The target was an acetyltransferase, a ribosomal protein N-acetylase from Phyllobacteriaceae: MTDETVLETPRLLLRTWRDTDLDDLVWLHSQVQASRYLSITGQPWTRDEAAGRMRGWAEEYRLHGITKLKLQRREDARFVGRAGFSMFAATGQFELGYAIAPQFWGNGYATEIAAALANFFFDRRIGDHFIAFAHVDNATSLNVLEKIGMRFQHTGPMNGLEAHVYTMRSTDPRKR

The starting design was a 73-residue minibinder: MRRRRDERNEAIAEQLLRWFESFGLSLDDLLEALREYRRPGGYSSSQEAFDGLSLEQLDFIIEYLERERRRER

In silico complex, binder last:
């Protein structure tokens, strides 16, 4: 039960998960648009998968001081989605990821939190670079990565679809 | 039919390998990641790409890739 705000932006709070947040996480990952890109089967998370992810993210937070965290709107504390970094264990690289609930799309929230996370990552010296990836047909996500100043690295097959992989290094410019 | 299911799972294994290879990783690296993900009670957030695969599929994919590793040695 650690309940803390890790990062603030003008409109958003990034907070640690509480056990009572499980229903919101299950709901977020049951949205058709979100689940399309999140697994090789395209199926939404089960409740057990969501709980396992929350436990795994809690462990990453203890290890690294950052993970994928709960995203809330400051004005009304509404659950907006989740965002942060997790370790891509195969390469040892941190991976930036976010999922915004569909009713909050079109407000620039993904760009706002992704830019703030990039600054947090380097200001806290978590690492000297991170990656992100999105499927080639997810133009909204690709635009966010480009807007925050990430650079295209390569394309590879991910979950049966092609994905563009982006990177950002500590020496790259931040904020446009 | 079992042949169609096997062909589907073999295709999944090959796509995972190409994904790992796009990062400069090897077949051995993929096998290590799959075994860690497969471990009882060892669910991990680090390999979301494996989410949605059944235990039967994971076991098939690991066995398939081990056979492919032997052919390449």
């Amino acid at each position: 039960m650690t309940d803390e705000t890790v990062l603030e932006t003008p409109r958003l709070l990034l907070r640690t998960w509480r056990d009572t947040d499980l229903d919101d996480l299950v709901w977020l990952h049951s949205q058709v648009q979100a689940s399309r890109y999140l697994s090789i089967t395209g199926q939404p998370w089960t409740r057990d998968e969501a709980a396992g992810r929350m436990r795994g993210w809690a462990e990453e937070y203890r290890l690294h001081g950052i993970t994928k965290l709960k995203l809330q709107r400051r004005e009304d504390a509404r659950f907006v989605g989740r965002a942060g970094f997790s370790m891509f264990a195969a390469t040892g690289q941190f991976e930036l990821g976010y999922a915004i609930a569909p009713q909050f799309w079109g407000n620039g929230y993904a760009t706002e939190i992704a830019a703030a996370l990039a600054n947090f990552f380097f200001d806290r010296r978590i690492g000297d670079h991170f990656i992100a990836f999105a499927h080639v047909d997810n133009a909204t996500s690709l635009n966010v990565l480009e807007k925050i100043g990430m650079r295209f690295q390569h394309t590879g097959p991910m979950n049966g679809l092609e994905a563009h992989v982006y990177t950002m290094r500590s020496t790259d410019p931040r904020k446009r | 039919m079992r042949r169609r299911r096997d062909e589907r799972n073999e295709a999944i294994a090959e796509q995972l390998l190409r994904w790992f290879e796009s990062f400069g990783l090897s077949l051995d690296d993929l096998l290590e990641a799959l075994r860690e993900y497969r471990r009882p009670g060892g669910y991990s957030s680090s390999q979301e790409a494996f989410d949605g695969l059944s235990l039967e599929q994971l076991d098939f994919i690991i066995e398939y890739l081990e056979r492919e590793r032997r052919r390449e040695r």

The binder's first helix lay against target strands, with its Trp19 and Phe23 on a largely hydrophobic patch around target Phe88, Phe133 and Val165. A long binder loop reached a more polar helical surface bearing target Arg53 and Glu60. All structures and binding outcomes here were computed, not measured.

## Design 1: I12W

After I12W, the predicted interface was less stable than at the start. Binder Ile12, in the first helix, had rested against target Ile40. Tryptophan may have been too bulky there, but the variant could not be placed reliably.

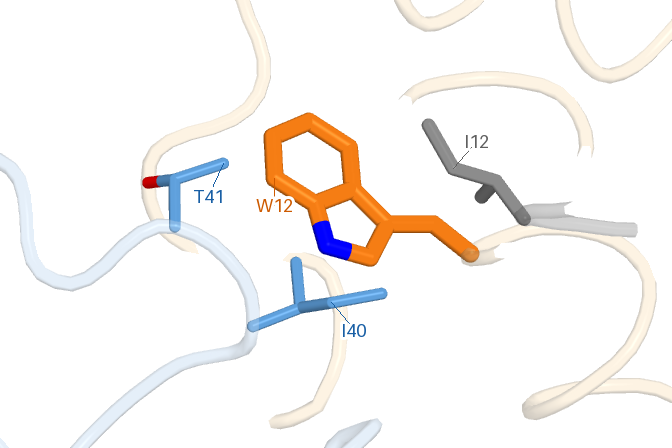
I12W near target Ile40 and Thr41, with the old side chain gray, the new one orange and target residues blue. In every panel, a dashed line is a polar contact in that particular model; a bond that most other predictions lack is treated as absent in the text.

## Design 2: I12V+F20M+S45R

I12V+F20M+S45R brought no clear change in predicted affinity. In the binder, Val12 lost target Ile40, Met20 kept the contact with target Ala90, and Arg45 gave up serine's hydrogen bonds to target Arg53 and Glu60. New contacts between binder Gln47 and target Ala89 may have compensated.

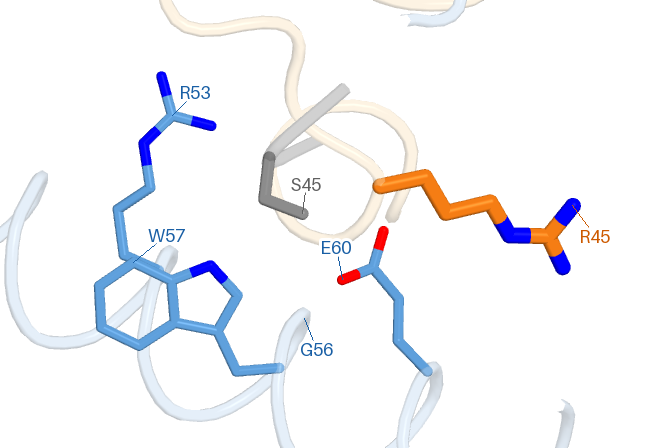
S45R beside target Arg53, Gly56, Trp57 and Glu60.

## Design 3: S22N

S22N was predicted to bind worse than the start, which remained the working design. Binder Ser22, late in the first helix, had hydrogen-bonded to target His154. That geometry may need a short hydroxyl side chain, although the variant's placement was uncertain.

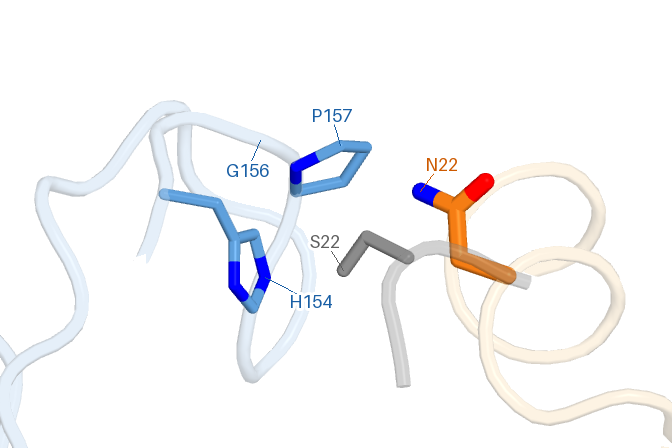
S22N with target His154, Gly156 and Pro157.

## Design 4: Y43F

The modelled interface after Y43F was about as stable as before. The binder's loop ring still lay against target Gly52 and now met target Glu49 too, suggesting that the hydroxyl contributed little.

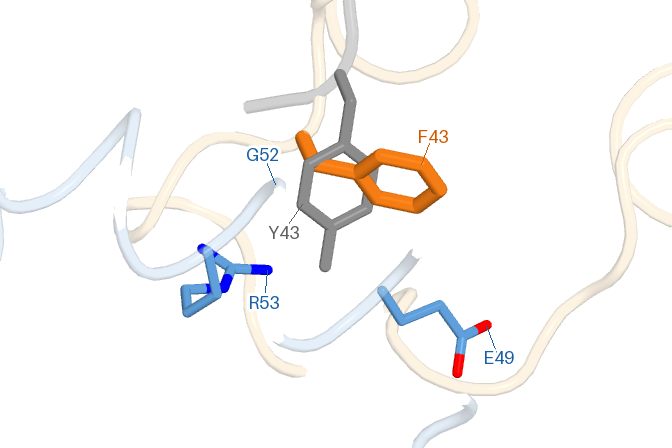
Y43F near target Glu49, Gly52 and Arg53.

## Design 5: F23Q

F23Q gave a loss in predicted affinity. Binder Phe23 had nestled among target Phe88, Thr91, His154 and Val165. No dependable pose emerged, but a polar amide would plausibly replace that ring poorly.

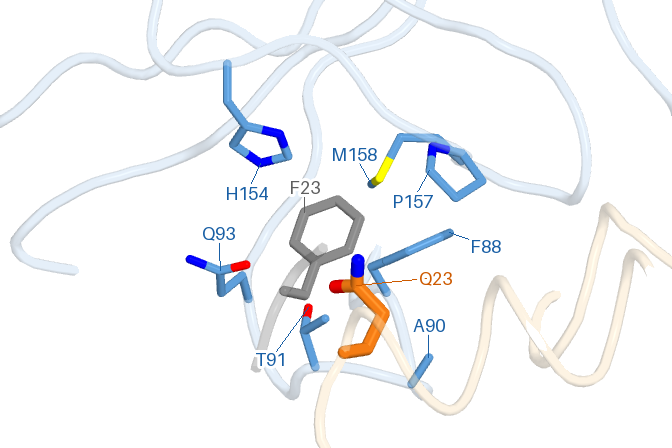
F23Q with target Phe88, Thr91 and His154.

## Design 6: Y43Q+S45H+S46M

Y43Q+S45H+S46M was predicted to bind much like the working design. The original loop residues had contacted target Gly52, Arg53, Glu60 and Ala89. The new arrangement was too uncertain to explain the tie.

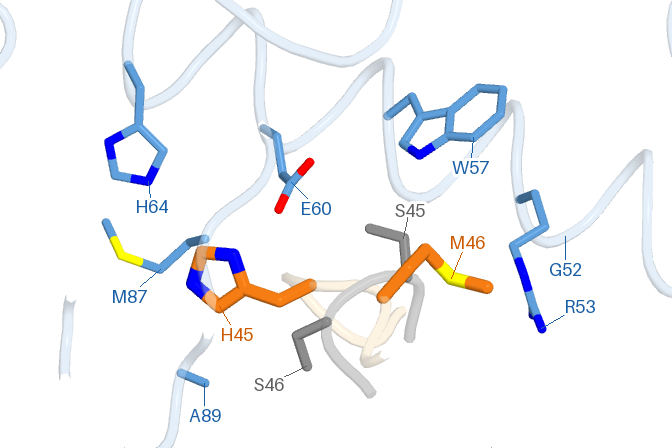
S46M and S45H near target Arg53, Glu60, Met87 and Ala89.

## Design 7: Q47L

Q47L left the interface's predicted stability about the same. Binder Gln47 had only grazed the target, whereas leucine leaned on target Phe88. The loop gained hydrogen bonds to target Ile40 and Thr41 but lost the bond from binder Ser45 to target Arr53, perhaps an even trade. No mutation had yet been kept.

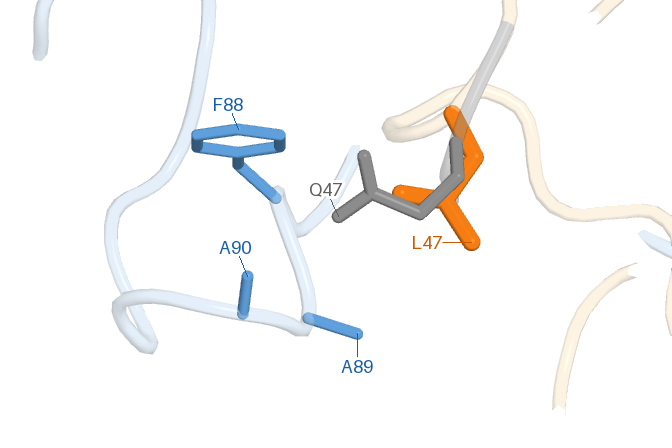
Q47L beside target Phe88, Ala89 and Ala90.

## Design 8: A49E

A49E produced a gain in predicted affinity and became the working design. Like alanine, the binder's new loop glutamate only brushed target Ile40 and Asn159, adding a glancing approach to target Phe88. These contacts did not explain the gain.

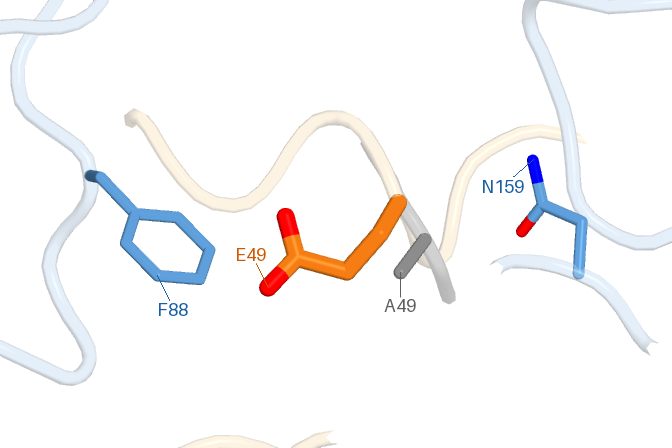
A49E near target Phe88 and Asn159.

## Design 9: A33Q

Adding A33Q improved predicted binding, and it was carried forward. Binder Ala33, in the second helix, had made no lasting contact, while the longer glutamine reached target Ala89. Binder Ser44 and Ser45 also picked up hydrogen bonds to target Arg53 and Glu60, respectively, so better loop seating may have contributed.

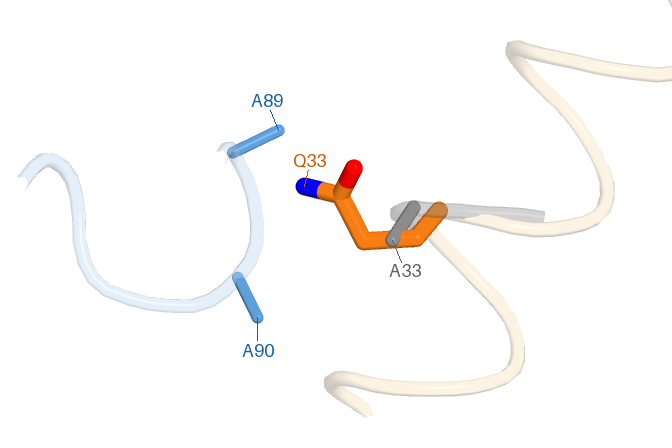
A33Q beside target Ala89 and Ala90.

## Design 10: L58A

With L58A, the modelled interface was about as stable as that of the A33Q+A49E working design. Neither side chain at this third-helix position engaged the target consistently, and the mutation was not kept.

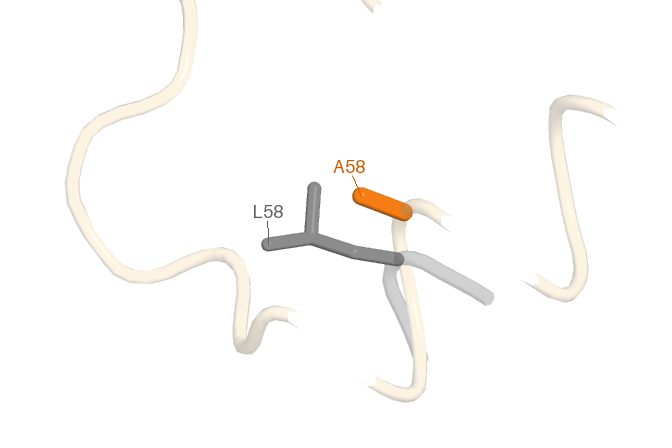
L58A, with no target residue near enough to draw.

## Design 11: W19F

W19F caused a large loss in predicted affinity. The binder's smaller ring retained target Phe88, Phe133, Pro157 and Met158 but no longer reached Gly156 or Val165. Aromatic character alone seemed insufficient for a patch that the broad indole could span.

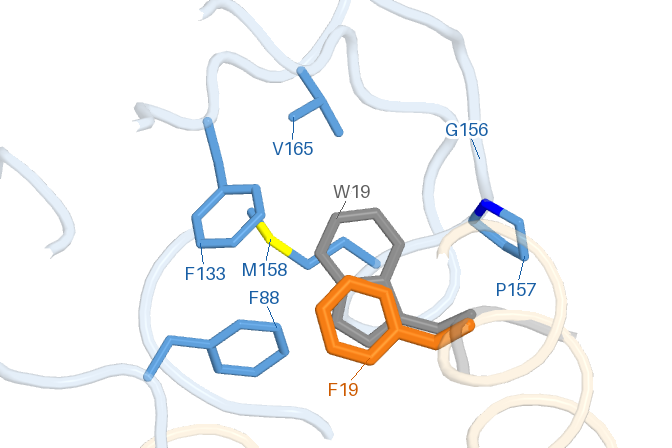
W19F among target Phe88, Phe133, Gly156, Pro157, Met158 and Val165.

## Design 12: D51T

D51T was predicted to bind far worse than the working design. Binder Asp51 had tied the loop down through a salt bridge to target Arg53 and a hydrogen bond to target Trp45. Neutral threonine cannot form that bridge, a likely cause, though its own pose was unreliable.

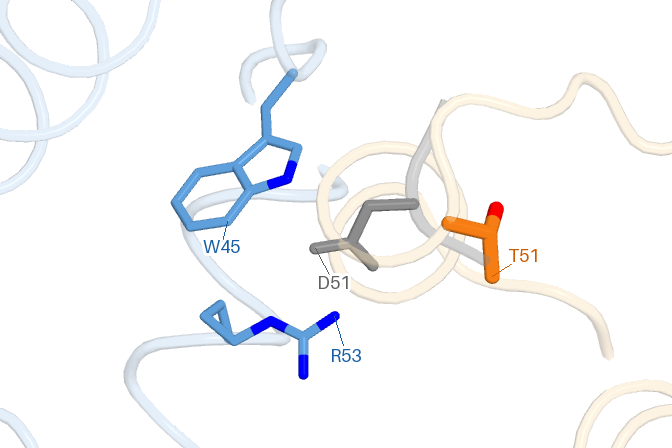
D51T laid onto the earlier design's pose, beside target Trp45 and Arg53.

## Design 13: G52Y

The predicted interface was less stable after G52Y. Binder Gly52 had skimmed target Thr41 and Glu49, and tyrosine settled against that threonine. The added contact did not explain the loss; perhaps the loop needed glycine's flexibility, since binder Ser45 also left target Gly56.

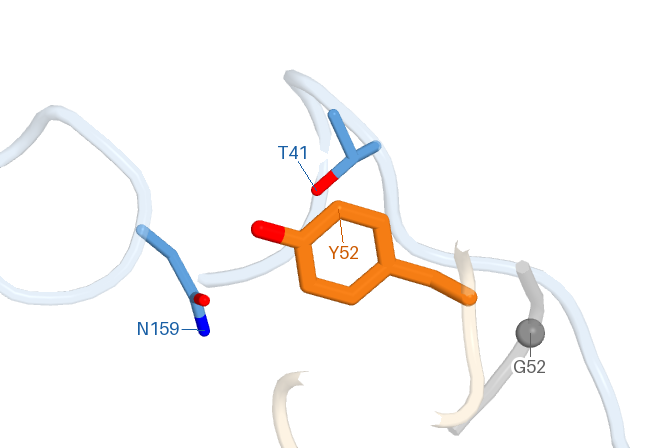
G52Y near target Thr41 and Asn159.

## Design 14: F23N

F23N sharply lowered predicted affinity. Binder Phe23 had by now added target Phe133 to its neighbours, and the variant could not be positioned with confidence. As with glutamine, an amide probably could not supply the nonpolar surface this patch favored.

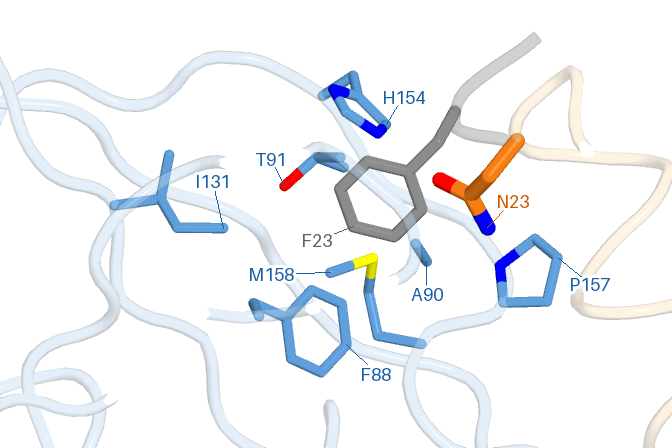
F23N with target Phe88, Thr91, Ile131 and His154.

## Design 15: E49A

The reversion E49A was predicted to bind worse, so glutamate stayed. Both side chains made only marginal contact around target Ile40. With alanine, binder Phe23 lost target Phe133 and binder Ser44 lost its hydrogen bond to target Arg53, hinting that glutamate acted indirectly.

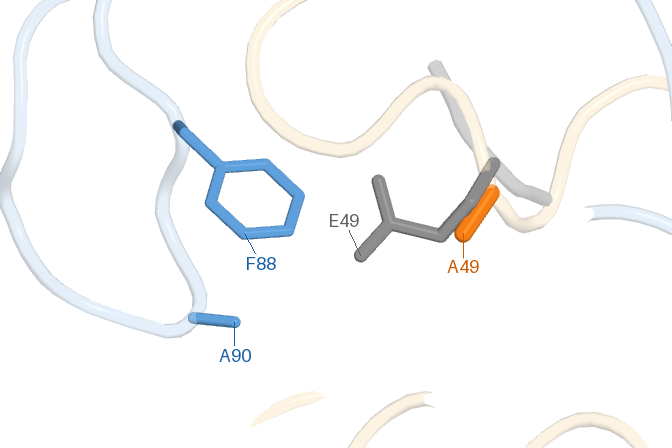
E49A near target Phe88 and Ala90.

## Design 16: F20Y+Y43F+Q47H

F20Y+Y43F+Q47H made the predicted interface more stable, and all three mutations were kept. In the binder, Tyr20 preserved the contact with target Ala90, Phe43 eased away from target Gly52, and His47 lay against target Ala89, which glutamine had only grazed. Binder Leu16 also reached target Ile40. No single mutation could be credited, and Y43F alone had made little difference earlier.

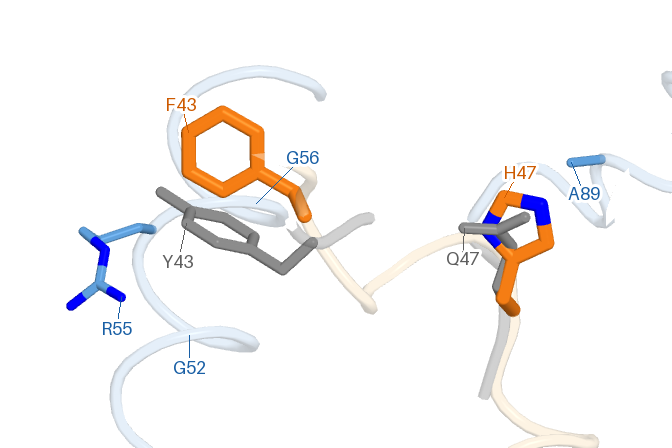
Y43F and Q47H with target Gly52, Arg55, Gly56 and Ala89.

## Design 17: F23R

F23R brought a large drop in predicted affinity and was discarded. The binder's arginine kept target Phe88 and formed a salt bridge with target Glu95, but gave up target Thr91, Phe133, His154 and Val165. Binder Ser22 also lost a hydrogen bond to target His154. The charge pair apparently could not repay the lost packing.

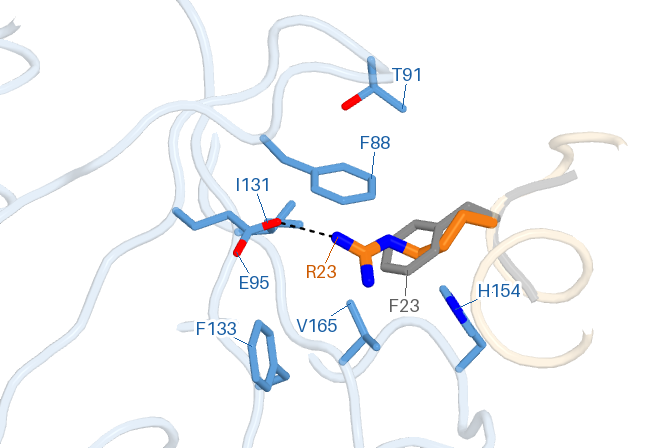
F23R among target Phe88, Thr91, Glu95, Phe133, His154 and Val165.

## The final design and what the predictions favor

The best design carried F20Y+A33Q+Y43F+Q47H+A49E. Its interface was modelled with confidence, and it was predicted to bind far better than the start.

Its sequence was: MRRRRDERNEAIAEQLLRWYESFGLSLDDLLEQLREYRRPGGFSSSHEEFDGLSLEQLDFIIEYLERERRRER

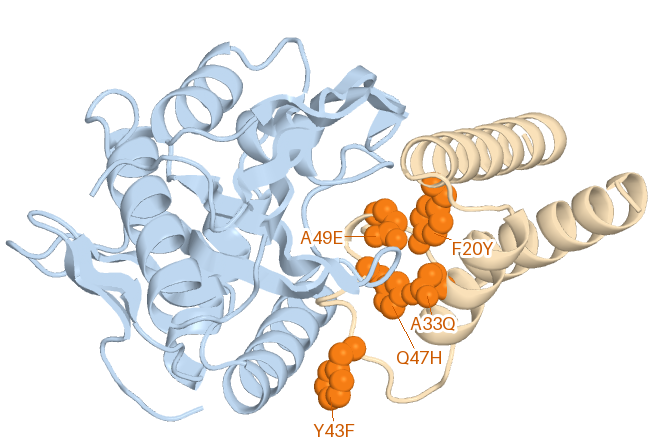
The final complex, with the target pale blue, the binder pale orange and side chains that differ from the start as orange spheres.

Against this target, the predictions favor large aromatic anchors on the binder's first helix: tryptophan at 19, spanning target Phe133, Pro157 and Val165, and phenylalanine at 23, against target Phe88 and His154. Beside them, they favor keeping a small serine at 22 to hydrogen-bond with target His154, and isoleucine over tryptophan at 12.

In the binder's loop, they favor aspartate at 51 to pair with target Arg53, glycine at 52, and glutamate at 49, whose benefit appeared in both directions without a clear contact to explain it. Glutamine at binder position 33 extends the interface to target Ala89, while binder Tyr20, Phe43 and His47 are supported only as a set. The changes most worth avoiding are shrinking the ring at 19, putting a polar or charged side chain at 23, and removing the carboxylate at 51.